# Redesigning a nanobody against a Methanobrevibacter adhesin

The target is an adhesin from Methanobrevibacter sp.

Target sequence: MLYIDNDNNITLTRSDNATLELTVKDDGMTYDFSNDLVQFTVKRNTVTETVIFQKTFTAGVILIEPSDTSTLNYTDLVYDVQLIKQGGGVYTVIPPRKFTIAEEVNFNVTG

Starting nanobody, numbered sequentially along the chain: QVQLVESGGGLVQAGGSLRLSCAASGSTSSAVDMGWYRQAPGKQREVVATSADYGYTKYADSVKGRFTISRDNDKNTVDLQMNNLKPEDTADYYCRAHFYTGPGTVEQYWGQGTQVTVSS

All structures and binding changes described here are computed predictions, not experimental observations.

## 1. Tyr109 to Val

If we change Tyr109 to Val in the binder's CDR3 loop, should we expect an improvement?

Result: No, expect a decline. Tyr109 rests against target Asp27, whereas the valine variant cannot be placed reliably. A short, branched side chain may be a poor substitute for the broad ring.

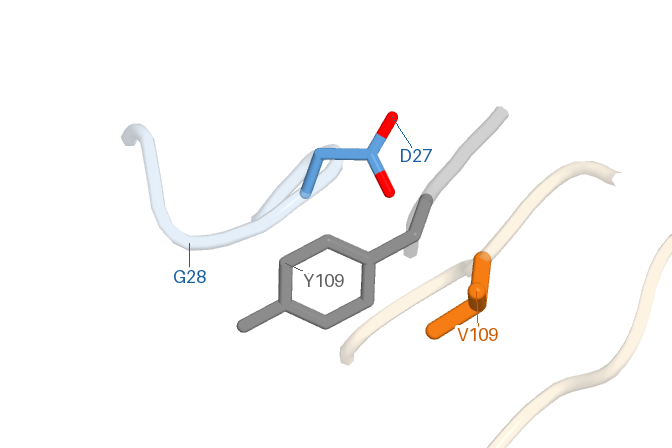
Tyr109 to Val, with the old side chain gray, the new one orange, and target Asp27 and Gly28 blue. Each close-up shows one of several predicted models, with close polar atoms joined by dashes; a bond that most other predictions lack is treated as absent in the text.

## 2. Gly104 to Leu

Where does the Gly104 to Leu variant land relative to the incumbent, still the starting design?

Result: Above it in predicted binding, so it becomes the incumbent. This CDR3 position keeps its backbone hydrogen bonds to target Asn8 and Thr23, while leucine adds packing against target Ile4, Leu20, Glu21 and Leu22. Covering a largely nonpolar patch that glycine cannot reach probably explains the gain.

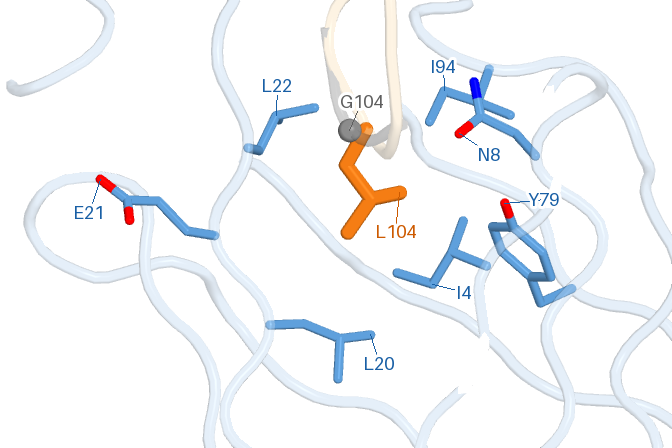
Gly104 to Leu among target Ile4, Asn8, Leu20, Glu21 and Leu22.

## 3. Tyr100 to His and Tyr109 to Ser

How does a variant with Tyr100 to His and Tyr109 to Ser, both in CDR3, stack up against the incumbent?

Result: Behind it, by prediction. Tyr100 contacts target Asp7, Asn8 and Arg97; histidine keeps only Asn8, adding a hydrogen bond there. Ser109 just grazes target Asp27. Both changes shrink the contact surface, and either could be responsible.

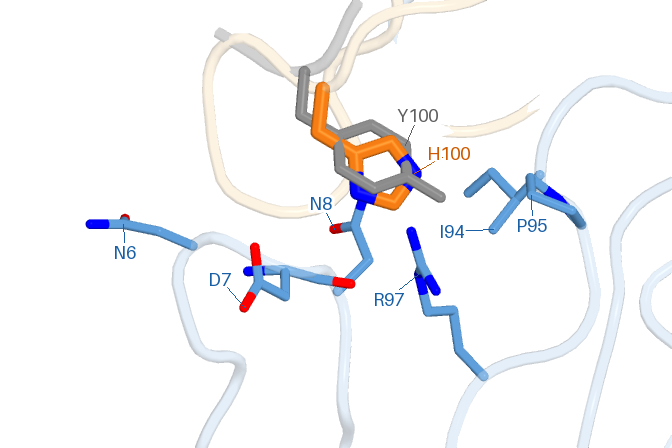
Tyr100 to His beside target Asp7, Asn8 and Arg97.

## 4. Asp53 to Glu and Tyr100 to Arg

Suppose we change Asp53 to Glu in CDR2, along with Tyr100 to Arg. What happens to binding?

Result: It is predicted to weaken. Glu53 preserves the salt bridge to target Arg97. Arg100 gains one with target Asp7, but brings its positive charge close to that same Arg97. Repulsion may outweigh the new pairing, and CDR3 also loses some packing elsewhere.

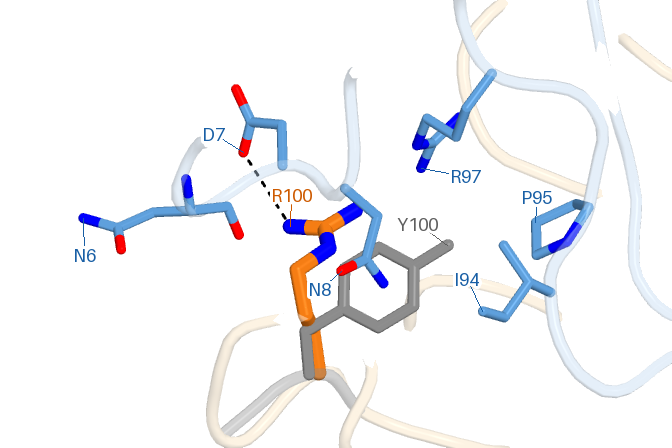
Tyr100 to Arg near target Asn6, Asp7, Asn8 and Arg97.

## 5. Gln108 to Asp

Might the Gln108 to Asp variant bind more poorly?

Result: Yes, far poorer binding is expected. In CDR3, Gln108 lies against target Val24 and Asp26 and pairs its backbone with target Lys25 and Asp27. The variant has no dependable modelled pose, but an added negative charge near two target aspartates is a plausible cause.

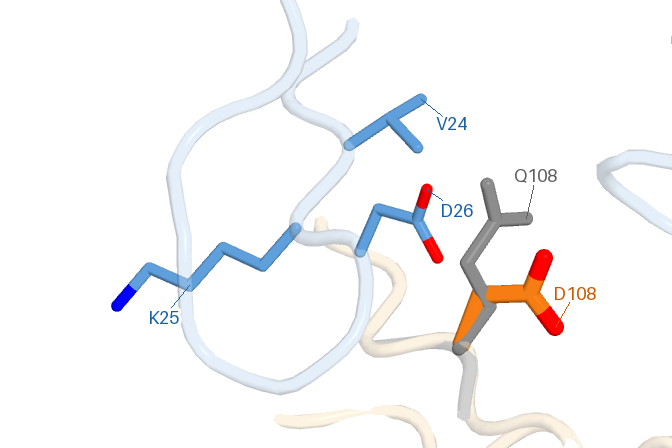
Gln108 to Asp alongside target Val24, Lys25 and Asp26.

## 6. Tyr100 to Arg

If we introduce Tyr100 to Arg alone, should the binder improve?

Result: No, expect a steep decline. Tyrosine's packing on target Asp7, Asn8 and Arg97 gives way to an uncertain placement. This isolates arginine as unfavorable, consistent with repulsion from Arg97, though it leaves unexplained why the version with Glu53 suffers less.

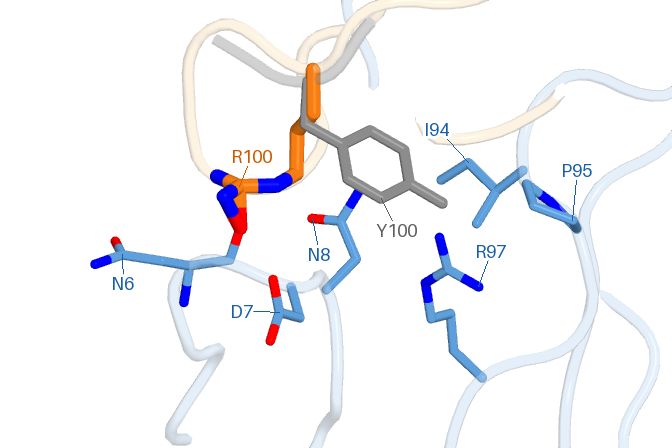
Tyr100 to Arg with target Asp7, Asn8, Ile94 and Arg97.

## 7. Tyr56 to Trp

Where does changing Tyr56 to Trp in CDR2 leave the design?

Result: On par with the incumbent in predicted binding, so Tyr56 stays. Either ring lies against target Thr46 and Pro96, and the larger one seems to offer little extra.

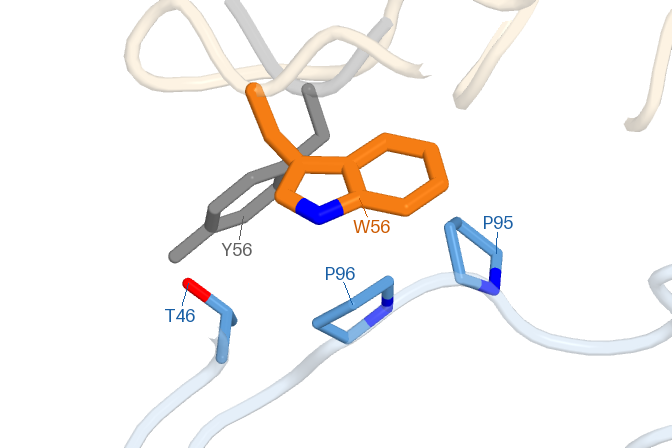
Tyr56 to Trp beside target Thr46, Pro95 and Pro96.

## 8. Pro103 to Asp

How does the Pro103 to Asp variant compare on binding?

Result: It is predicted to fall behind. Proline sits against target Ile4, while aspartate only brushes that residue and its surroundings. Binder Tyr100 also loses its hydrogen bond to target Arg97. Proline's nonpolar ring probably suits Ile4 better and may help shape CDR3.

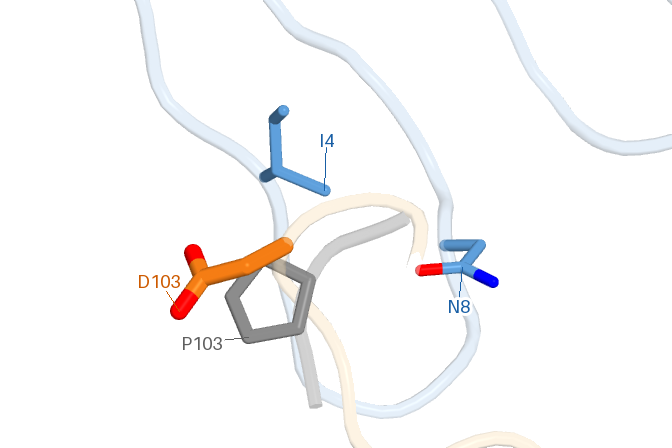
Pro103 to Asp near target Ile4 and Asn8.

## 9. His98 to Tyr

Suppose we change His98 to Tyr in CDR3. How does binding respond?

Result: It is expected to weaken. Histidine's hydrogen bond to the backbone of target Thr92 is replaced by packing on target Val93. Elsewhere, binder Tyr56 loses contact with target Thr46, and binder Gln108 with target Val24, suggesting that the larger ring disturbs the fit.

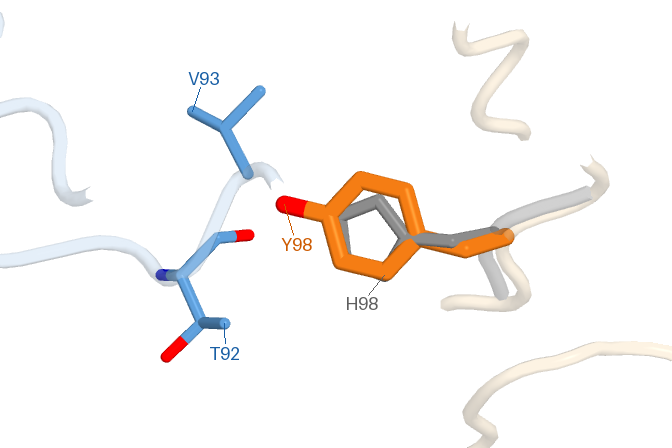
His98 to Tyr beside target Thr92 and Val93.

## 10. Asp33 to Ser and Tyr54 to Gly

Might Asp33 to Ser in CDR1, with Tyr54 to Gly in CDR2, weaken binding?

Result: No, similar binding is expected, and neither change is kept. Serine touches target Pro95 as aspartate does, and glycine removes only a glancing contact with target Arg97. Binder Asp53 loses its salt bridge to Arg97 without an evident net cost.

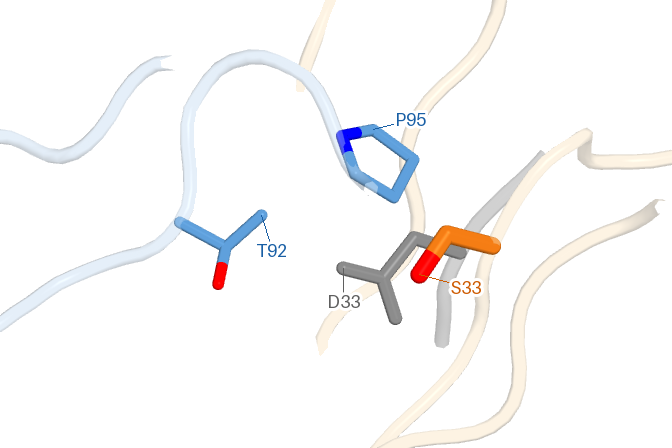
Asp33 to Ser near target Thr92 and Pro95.

## 11. His98 to Arg and Leu104 to Asn

Should we expect an improvement from His98 to Arg together with Leu104 to Asn?

Result: No, expect a large decline. The variant cannot be positioned with confidence. Asparagine puts a polar group where leucine covers target Ile4 and Leu20, and arginine puts a long, charged chain where histidine bonds to target Thr92. Either could hurt.

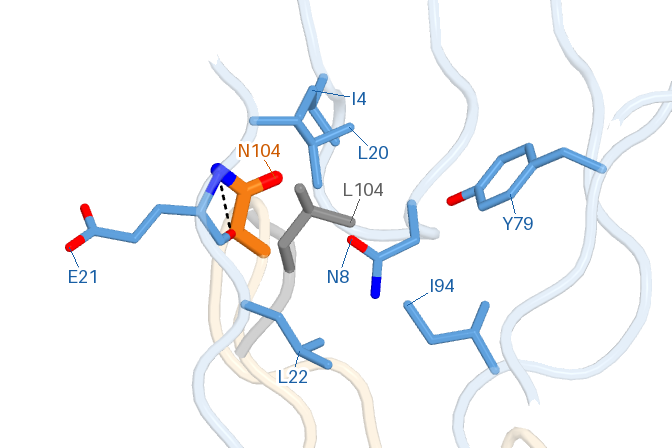
Leu104 to Asn among target Ile4, Leu20, Glu21 and Leu22.

## 12. Arg96 to Lys and Thr105 to Ile

Where does a variant with Arg96 to Lys and Thr105 to Ile, both in CDR3, land?

Result: Level in predicted binding, so the incumbent stays. Arg96 packs against target Tyr91 and bonds to the backbone of target Thr92; lysine only skims them. Ile105 keeps threonine's contact with target Thr23. New packing between binder Arg45 and target Tyr91 may offset the loss.

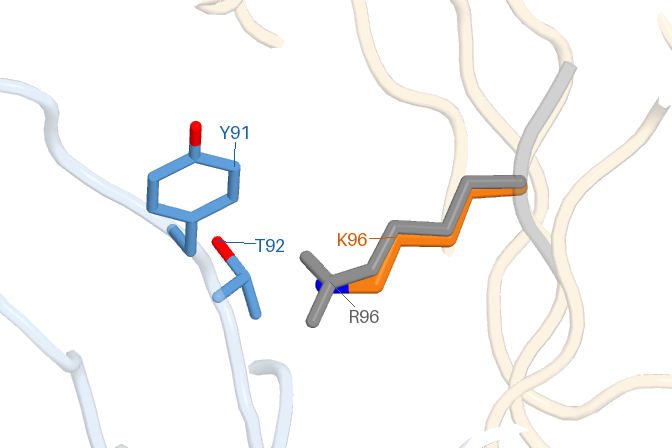
Arg96 to Lys beside target Tyr91 and Thr92.

## 13. Thr105 to Leu and Val106 to Thr

How does Thr105 to Leu, combined with Val106 to Thr, stack up?

Result: Behind the incumbent in predicted binding. Leu105 reaches target Lys25 as well as Thr23, and Thr106 retains valine's backbone pairing and contact with target Ile94. The contacts offer no clear explanation, although binder Gln108 loses target Val24, and a hydroxyl beside Ile94 may be unfavorable.

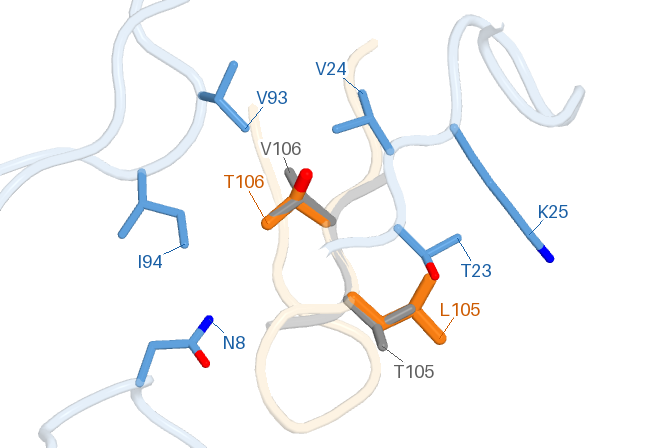
Thr105 to Leu and Val106 to Thr with target Thr23, Val24, Lys25 and Ile94.

## 14. Tyr100 to Phe and Glu107 to Asp

Suppose CDR3 receives Tyr100 to Phe and Glu107 to Asp. What happens to binding?

Result: It is predicted to improve, and both changes join the incumbent. Phe100 gives up the hydrogen bond to target Arg97 but keeps the ring's packing and adds target Ile94. Asp107, like glutamate, lies against target Lys25. A less polar ring may fit better, but the variant does not separate the two changes.

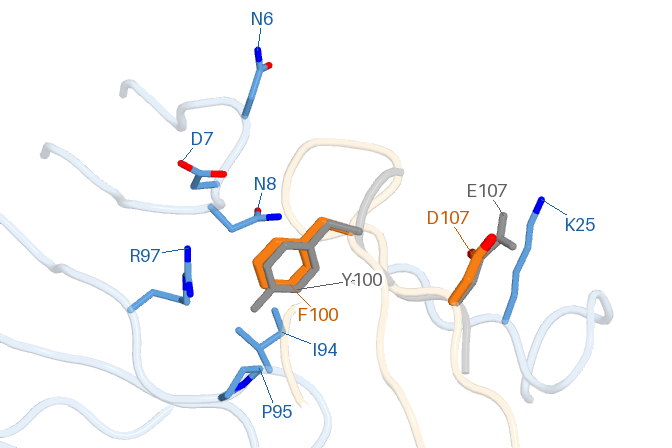
Tyr100 to Phe and Glu107 to Asp with target Asp7, Asn8, Lys25, Ile94 and Arg97.

## 15. Asp53 to Thr

Might the Asp53 to Thr variant bind more poorly?

Result: No, similar binding is expected, and Asp53 stays. Threonine loses the salt bridge to target Arg97, while binder Tyr54 settles against that arginine. Either the bridge contributes little or the new packing compensates.

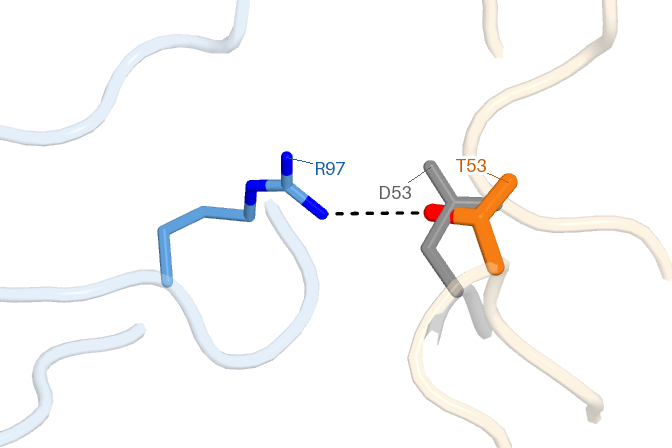
Asp53 to Thr beside target Arg97.

## 16. Asp33 to Leu

If we introduce Asp33 to Leu, should the binder improve?

Result: Yes, improvement is expected, and the change is kept. Leucine retains the contact with target Pro95 and extends to target Thr92. This uncharged surface probably favors a sizeable nonpolar partner over a carboxylate. Binder Arg96 also gains a salt bridge to target Asp26.

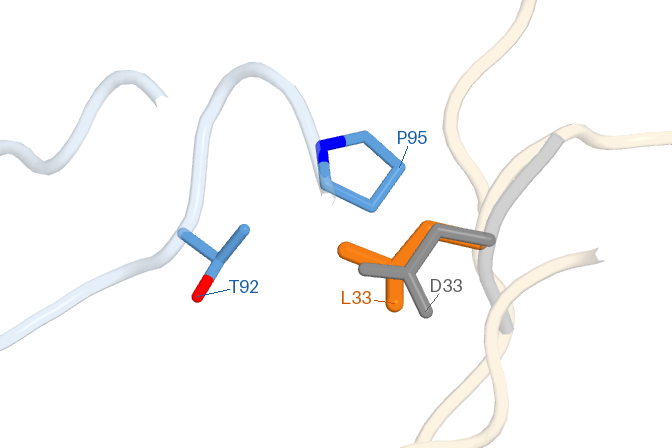
Asp33 to Leu near target Thr92 and Pro95.

## 17. Tyr54 to Asp and His98 to Ile

Where does a variant with Tyr54 to Asp and His98 to Ile land relative to the incumbent?

Result: Above it in predicted binding, so both changes carry forward. The local contacts do not explain why: Asp54 has no steady partner, and Ile98 trades histidine's hydrogen bonds to target Thr92 and Val93 for a faint touch. The benefit may be indirect, since binder Arg96 shifts from target Asp26 to Tyr91 and Thr92, and binder Val106 gains target Val24.

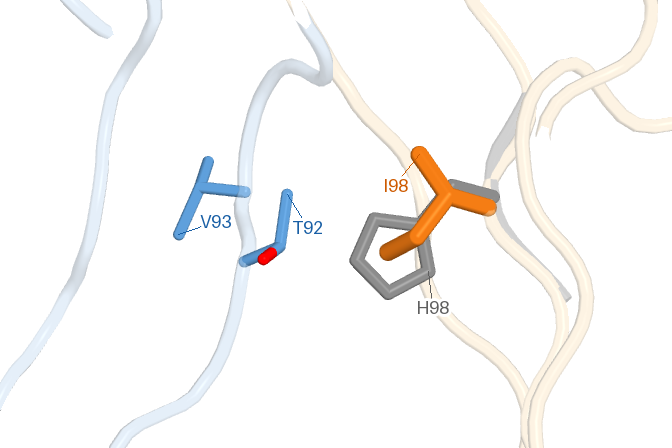
His98 to Ile beside target Thr92 and Val93.

## 18. Tyr109 to Trp

How does the Tyr109 to Trp variant compare on binding?

Result: Roughly level, by prediction, so Tyr109 stays. Tryptophan covers target Gly28 as well as Asp27, but binder Asp107 loses its hydrogen bonds to their backbones. The gains and losses may cancel.

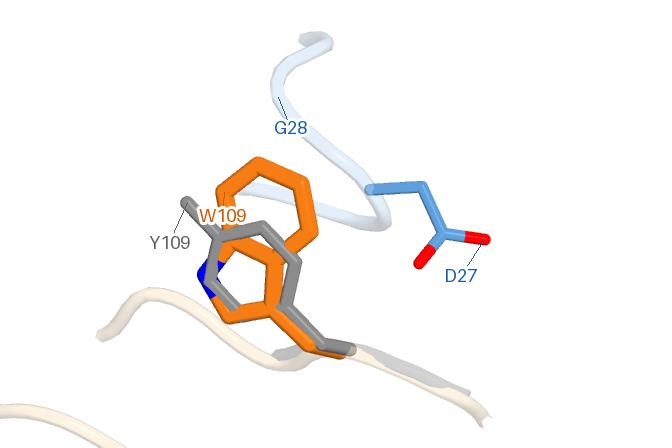
Tyr109 to Trp near target Asp27 and Gly28.

## 19. Leu33 to Glu and Leu104 to Asn

Suppose we introduce Leu33 to Glu and Leu104 to Asn. What happens to binding?

Result: It is predicted to weaken sharply. Glu33 still touches target Thr92 and Pro95, but brings a charge with it. Asn104 bonds to the backbone of target Glu21 while abandoning target Ile4 and Leu20. Lost nonpolar packing is the likely cause, though each change's share is unknown.

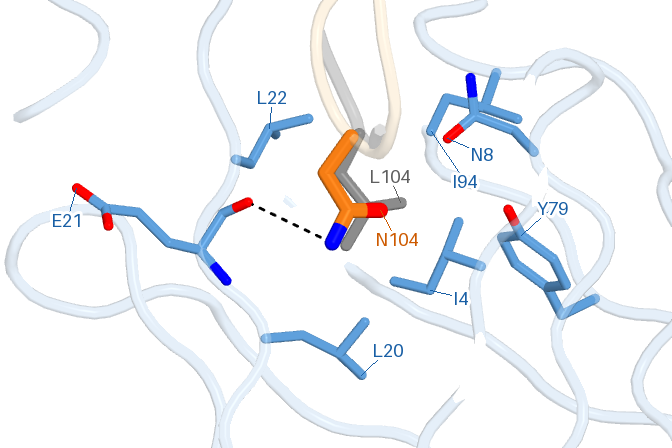
Leu104 to Asn with target Ile4, Asn8, Leu20 and Glu21.

## What does this target want from a binder?

The best design carries Asp33 to Leu, Tyr54 to Asp, His98 to Ile, Tyr100 to Phe, Gly104 to Leu and Glu107 to Asp. It is predicted to bind far better than the start, with a confidently modelled interface.

Final sequence: QVQLVESGGGLVQAGGSLRLSCAASGSTSSAVLMGWYRQAPGKQREVVATSADDGYTKYADSVKGRFTISRDNDKNTVDLQMNNLKPEDTADYYCRAIFFTGPLTVDQYWGQGTQVTVSS

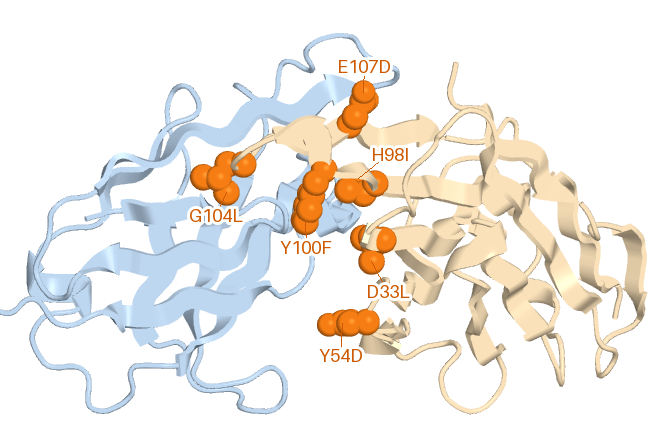
The final complex, with the target pale blue, the binder pale orange and side chains that differ from the start as orange spheres.

The predictions favor a CDR3 whose backbone, at binder positions 104, 106 and 108, pairs with target Thr23, Lys25 and Asp27. Around that pairing they favor nonpolar packing. The clearest cases, each isolated by a single change, are binder Leu104 against target Ile4 and Leu20, and binder Leu33 against target Thr92 and Pro95.

On the binder, they also favor keeping Pro103, Gln108, probably Val106, and a large aromatic ring at 109. Tyrosine and tryptophan serve about equally at 56. Phe100 with Asp107, and Ile98 with Asp54, are supported only as pairs. Framework residues Tyr37 and Trp110 cover target Tyr91, but no variant tests them.

The predictions argue against arginine at binder position 100, aspartate at 103 or 108, tyrosine at 98, small side chains at 109 and probably asparagine at 104. Side-chain hydrogen bonds and salt bridges appear more expendable here than well-fitted nonpolar contacts.